# Tuning a nanobody against a phosphomevalonate dehydratase small subunit-like domain-containing protein

Target sequence: MKSFKCHKISDGRSEGPAIISTDDVMFYLIDPKTGVVIEEGHSLEHKSISGKIMIFPSGKGSSVVQADGLFQLMKENSQPKGMIVEHPETVLVTSAILFEIPMVSQVEPEFYQTVKEGDTVIIDADHETVTIMD

Starting nanobody, numbered sequentially along the chain: QVQLQESGGGSVQAGGSLRLSCVASGSISDFYEIDWYRQAPGKQRELVAGILSSGILFYGDFVKGRFTISRDNAKNTVYLQMDSLKPEDTAVYYCAAYPSYSSTADDAYWGHGTQVTVSS

All structures and binding outcomes here are computed predictions, with no laboratory measurement behind them.

## 1. Leu52 and Tyr101

The binder gets phenylalanine in place of Leu52 and leucine in place of Tyr101, which rest on the target's Met26 and Glu89, respectively. With both swaps applied, predicted binding is greatly reduced. No reliable bound arrangement emerges, and neither swap can be singled out. The starting design remains the parent sequence, the one each variant is built from.

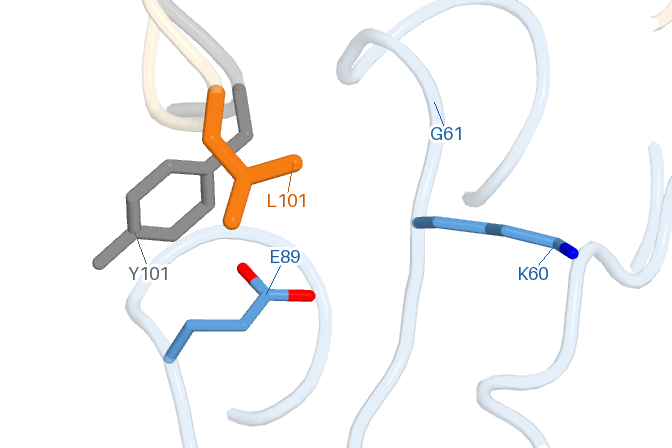
Leucine in place of Tyr101, overlaid on the parent's pose, with the old side chain gray, the new one orange, and target Lys60, Gly61 and Glu89 blue. In every panel, a dashed line is a polar contact in that particular model; the discussion ignores those that don't recur across predictions.

## 2. Ile56 and Tyr101

Next come histidine in place of Ile56, which leans on target Lys60, and lysine in place of Tyr101, beside target Glu89. Following these swaps, the modelled complex shows impaired binding.

His56 meets target Glu39, while Lys101 forms a salt bridge to target Asp24, hydrogen-bonds to Gly59's backbone and touches Lys60. These plausible contacts do not explain the decline, and the variant is dropped.

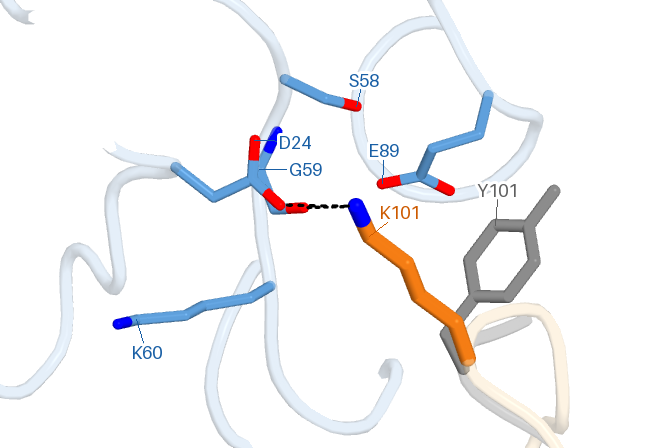
Lysine in place of Tyr101, with target Asp24, Gly59, Lys60 and Glu89.

## 3. Tyr32, Glu33 and Phe58

This variant has phenylalanine in place of Tyr32, aspartate in place of Glu33 and methionine in place of Phe58. Tyr32 hydrogen-bonds to target Gly61 and Glu33 to target Ser62, while Phe58 sits against target Met26, Tyr28, Leu29 and Val65.

With all three in place, the binder is predicted to badly underperform the parent sequence. It finds no convincing fit, perhaps because several interface positions change together.

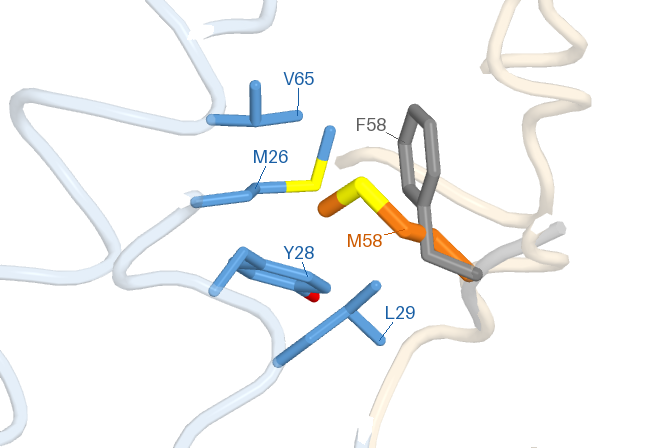
Methionine in place of Phe58, overlaid on the parent's pose, with target Met26, Tyr28, Leu29 and Val65.

## 4. Ser102

In the binder's CDR3 loop, aspartate goes in place of Ser102, which grazes target Val91. With this swap applied, binding is expected to be maintained. The aspartate is equally peripheral, and a backbone hydrogen bond from binder Ser103 to target Ser63 disappears at no evident cost. The parent sequence stays.

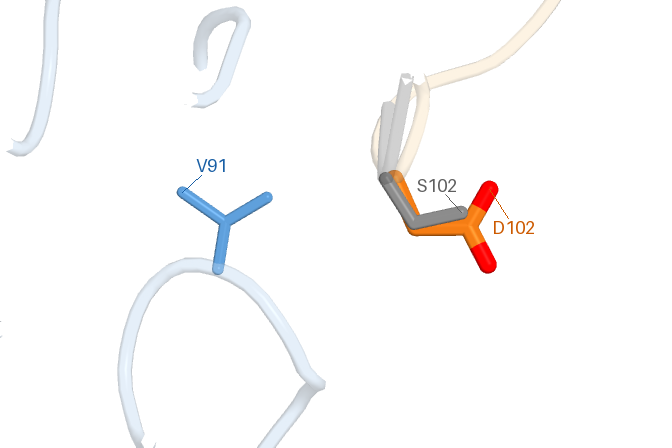
Aspartate in place of Ser102, with target Val91.

## 5. Pro99 and Ser102

Aspartate in place of Ser102 returns, alongside arginine in place of Pro99, which has no lasting target contact. Following the pair, the complex shows essentially unchanged computed binding. Arg99 finds no partner, which may explain its indifference, and the same backbone bond is lost. Neither swap is kept.

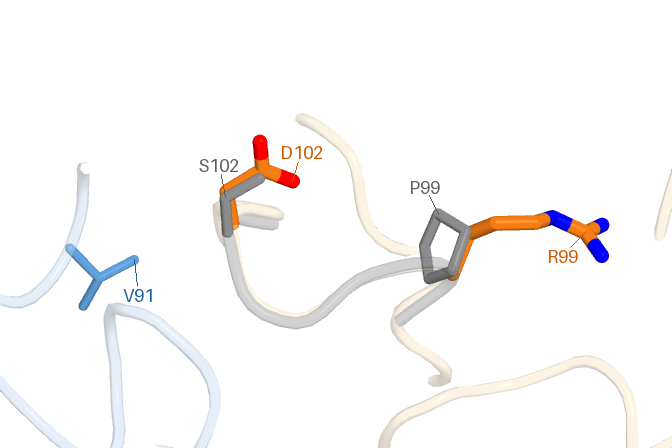
Arginine in place of Pro99 and aspartate in place of Ser102, with target Val91.

## 6. Tyr101

Phenylalanine in place of Tyr101 removes only the hydroxyl from the ring lying against target Glu89. So altered, the binder is predicted to fall far short of the parent sequence. No dependable pose remains, suggesting that this position needs a polar group and that a ring alone is insufficient.

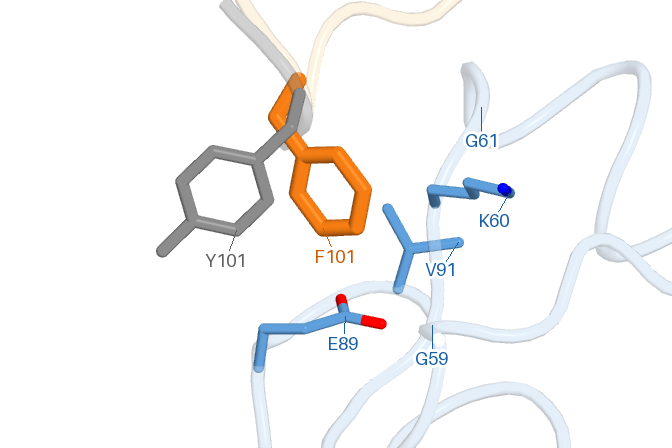
Phenylalanine in place of Tyr101, with target Gly59, Gly61, Glu89 and Val91.

## 7. Glu33

The binder takes isoleucine in place of Glu33, which hydrogen-bonds to both the backbone and side chain of target Ser62. With this swap applied, modelled binding drops sharply. The binder's placement becomes uncertain, probably because a hydrocarbon side chain can supply neither bond. Glu33 stays.

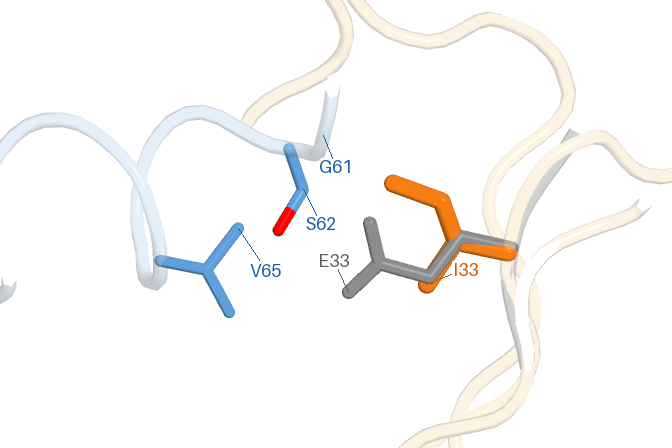
Isoleucine in place of Glu33, overlaid on the parent's pose, with target Gly61, Ser62 and Val65.

## 8. Tyr32 and Ser102

Here phenylalanine stands in place of Tyr32, which bonds to target Gly61's backbone, and tyrosine in place of Ser102, at the edge of target Val91. Following these swaps, the complex shows severely impaired predicted binding, with no settled geometry. The missing hydroxyl, the added bulk or both could be responsible.

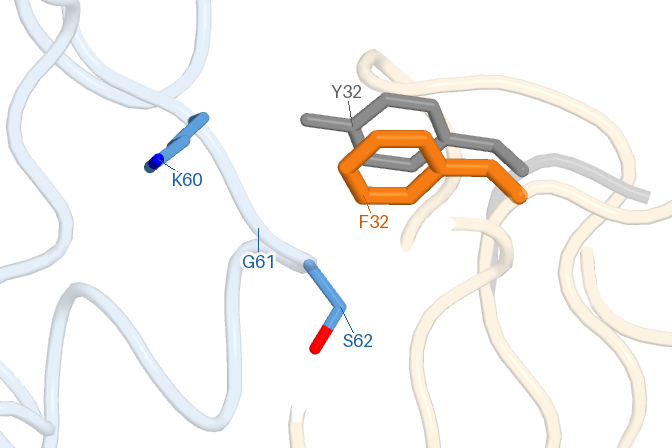
Phenylalanine in place of Tyr32, with target Lys60, Gly61 and Ser62.

## 9. Ser54 and Ala105

Aspartate goes in place of both Ser54, which has no stable target partner, and Ala105, which brushes target Ser63 and Val64. With both in place, the binder is predicted to outbind the parent sequence, and it becomes the new parent.

Asp54 just reaches target Lys60, Asp105 keeps alanine's light contacts, and binder Ile56 moves from target Lys60 to Glu39. Attraction to the positive lysine may help, but the swaps' contributions cannot be separated here.

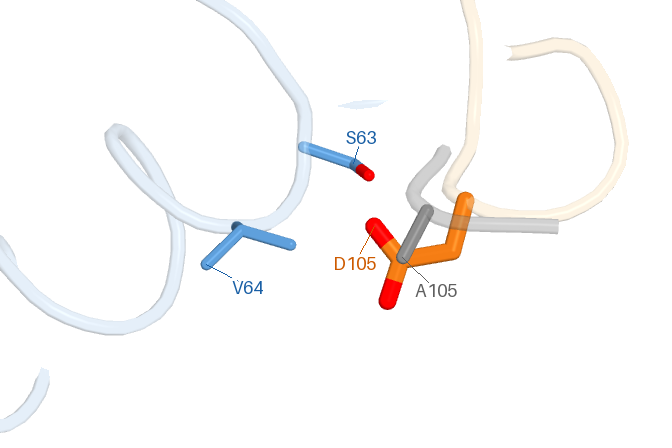
Aspartate in place of Ala105, with target Ser63 and Val64.

## 10. Phe58

This variant puts arginine in place of Phe58, the ring nestled among target Met26, Tyr28, Leu29 and Val65. With the swap applied, computed binding is drastically reduced. No credible complex forms in the model, likely because this hydrophobic patch is a poor home for a charge.

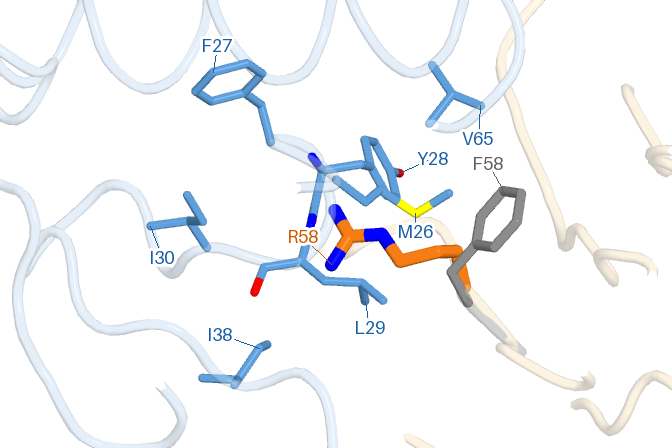
Arginine in place of Phe58, overlaid on the parent's pose, with target Met26, Tyr28, Leu29 and Val65.

## 11. Tyr32 and Tyr59

The binder gets threonine in place of Tyr32, now only skimming target Gly61 and Ser62, and asparagine in place of Tyr59, lightly touching target Tyr28. Following both swaps, the modelled complex binds about as before. Thr32 loses contact and Asn59 stays marginal, so neither ring seems essential. The parent sequence is retained.

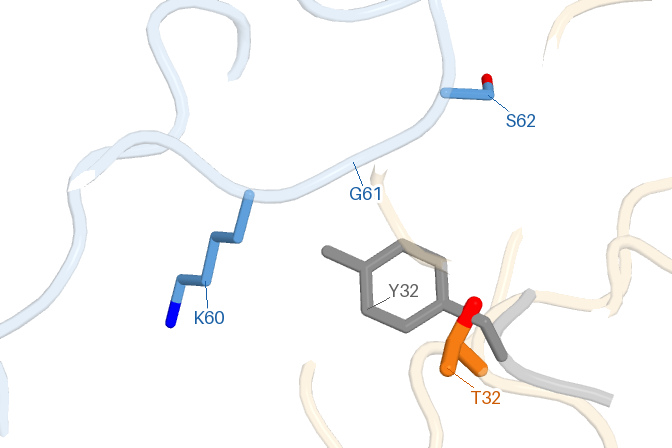
Threonine in place of Tyr32, with target Lys60, Gly61 and Ser62.

## 12. Tyr101

Threonine goes in place of Tyr101, which in this parent loosely contacts target Gly59, Gly61, Ser62 and Gln66. With it in place, the binder is expected to match the parent sequence. Thr101 grazes target Gly61, Glu89 and Val91. Unlike phenylalanine, it retains a hydroxyl, which fits a need for polarity, although the parent has changed since that variant. Tyr101 stays.

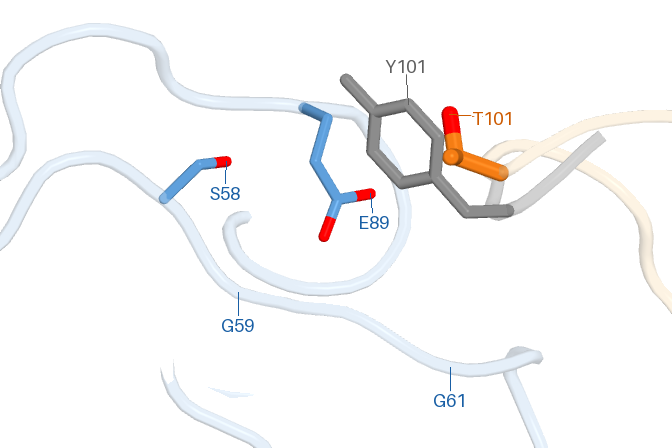
Threonine in place of Tyr101, with target Ser58, Gly59, Gly61 and Glu89.

## 13. Asp54, Leu57 and Thr104

The swaps are glutamine in place of Asp54, phenylalanine in place of Leu57 and leucine in place of Thr104. The old residues brush target Lys60, Leu29 and Ser63, respectively. With these applied, predicted binding is reduced.

The binder shifts. Gln54 hydrogen-bonds to the backbones of target Ile38 and Glu40, Leu104 meets target Glu89, and Phe57 lacks a steady partner. Meanwhile, binder Leu47, Ile56 and Phe58 lose target Tyr28, Glu39 and Met26, respectively, which may outweigh the gains.

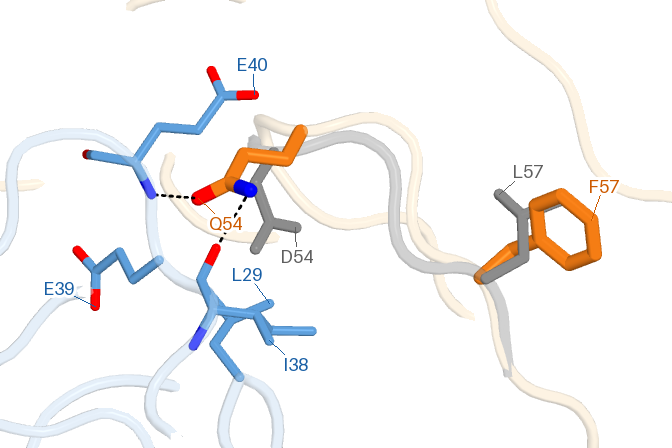
Glutamine in place of Asp54 and phenylalanine in place of Leu57, with the parent overlaid on the new pose beside target Leu29, Ile38, Glu39 and Glu40.

## 14. Ile56

In CDR2, threonine goes in place of Ile56, which rests against target Glu39. Following this swap, the complex shows improved predicted binding, and the variant becomes the parent sequence.

Thr56 lies against target Met26 and Lys60 and hydrogen-bonds to Glu39 and Lys60. A small branched side chain with a hydroxyl probably suits this boundary between oily and charged surface better than pure hydrocarbon.

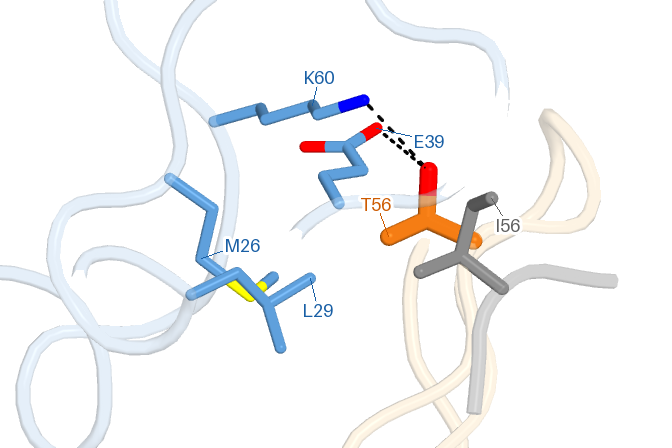
Threonine in place of Ile56, with target Met26, Leu29, Glu39 and Lys60.

## 15. Ser100, Thr104 and Ala108

CDR3 receives arginine in place of Ser100, glycine in place of Thr104 and isoleucine in place of Ala108. Only Thr104 reaches the target, faintly, at Ser63. With the trio in place, the binder is predicted to trail the parent sequence by a wide margin. No clear binding mode survives. The old contacts do not explain this, though altered loop shape might.

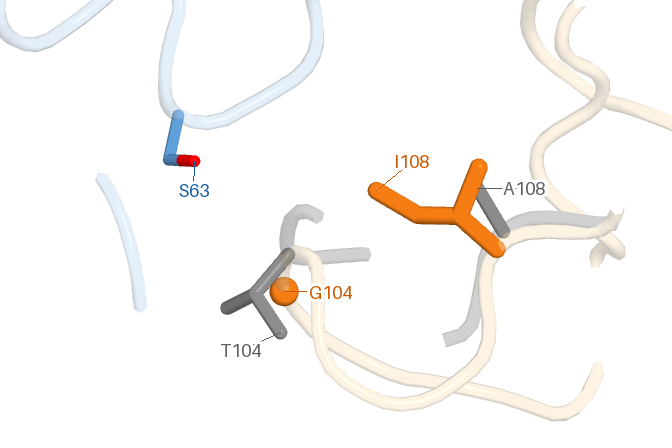
Glycine in place of Thr104 and isoleucine in place of Ala108, overlaid on the parent's pose, with target Ser63.

## 16. Asp105

The binder takes valine in place of Asp105, on the fringe of target Ser63 and Val64. With this swap applied, binding is expected to weaken. Val105 keeps only a glancing contact with target Val64. Such sparse contacts explain little, but aspartate's charge or polarity may suit this edge, and it stays.

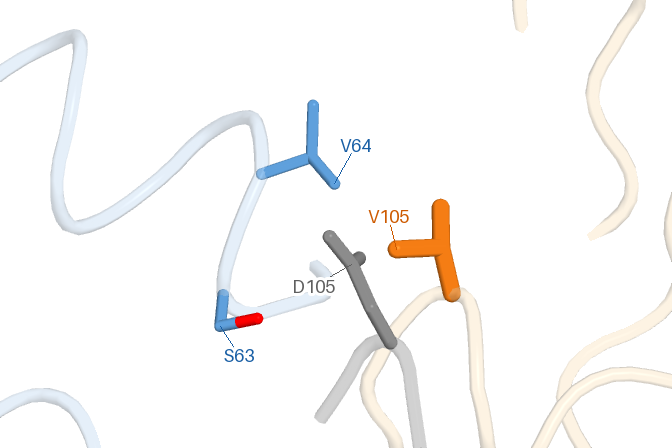
Valine in place of Asp105, with target Ser63 and Val64.

## 17. Leu57, Pro99 and Thr104

This variant combines lysine in place of Leu57, arginine in place of Pro99 and glycine in place of Thr104. Leu57 grazes target Leu29, Thr104 grazes target Ser63, and Pro99 has no regular partner. Following these swaps, the modelled complex shows improved binding, and all three are carried forward.

The contacts do not reveal why. Lys57 remains marginal, Arg99 and Gly104 have no steady contacts, and binder Tyr32 loses a hydrogen bond to target Gly61. Evidently glycine at 104 is not harmful in every setting.

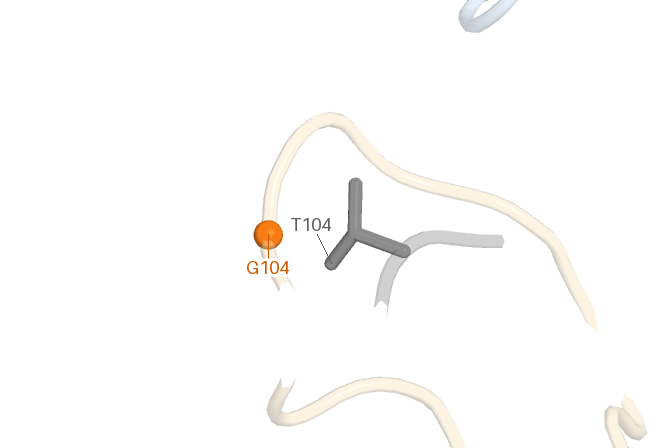
Glycine in place of Thr104, with the parent overlaid on the new pose.

## 18. Ser100 and Tyr101

Arginine goes in place of Ser100, which holds no target contact, and aspartate in place of Tyr101, now lying against target Gly61, Ser62 and Val91. With both in place, the binder is predicted to match the parent sequence. Arg100 forms a salt bridge with target Glu89 while Asp101 disengages, so gain and loss may cancel. Neither is kept.

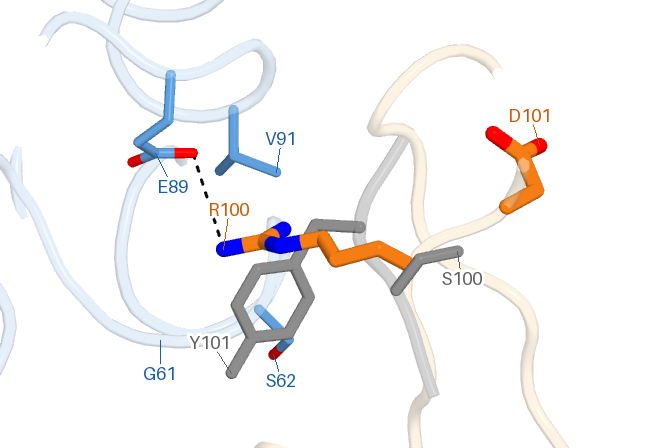
Arginine in place of Ser100 and aspartate in place of Tyr101, with target Gly61, Ser62, Glu89 and Val91.

## What this target wants

The best design is variant 17, predicted to bind far better than the start, with a confidently modelled interface. It carries Asp54, Thr56, Lys57, Arg99, Gly104 and Asp105.

Final sequence: QVQLQESGGGSVQAGGSLRLSCVASGSISDFYEIDWYRQAPGKQRELVAGILSDGTKFYGDFVKGRFTISRDNAKNTVYLQMDSLKPEDTAVYYCAAYRSYSSGDDDAYWGHGTQVTVSS

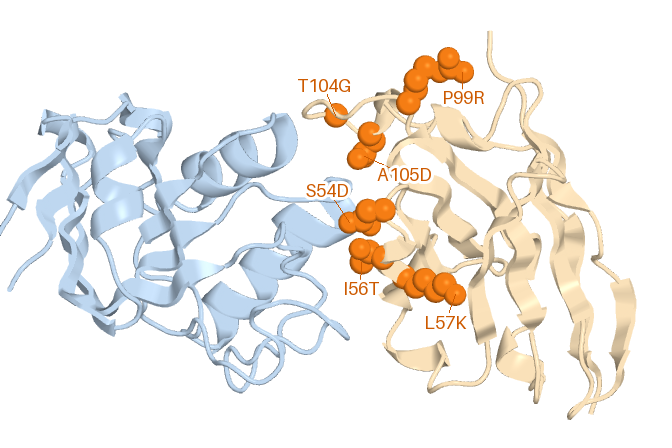
The whole final complex, with the target pale blue, the binder pale orange and side chains that differ from the start as orange spheres.

The predictions favor hydrophobic side chains over the target's oily patch. Binder Phe58 covers target Met26, Tyr28, Leu29 and Val65, supported by binder Leu47 on Tyr28 and Val64 and binder Leu52 on Met26, Lys60 and Gly61. The backbone of binder Tyr59 also hydrogen-bonds to target Tyr28.

For the target's Lys60 to Ser62 loop, they favor polar partners. Binder Glu33 hydrogen-bonds to Ser62, with binder Tyr98 alongside, while Lys60 receives a salt bridge from binder Asp54 and a hydrogen bond from Thr56. Binder position 101 seems to need some polarity, and 105 prefers aspartate to valine.

The swaps to avoid, each predicted to hurt on its own, are arginine at 58, isoleucine at 33, phenylalanine at 101 and valine at 105. Overall, the predictions favor preserving the hydrophobic contacts and the bonds to target Ser62 while placing small polar or acidic side chains around target Lys60.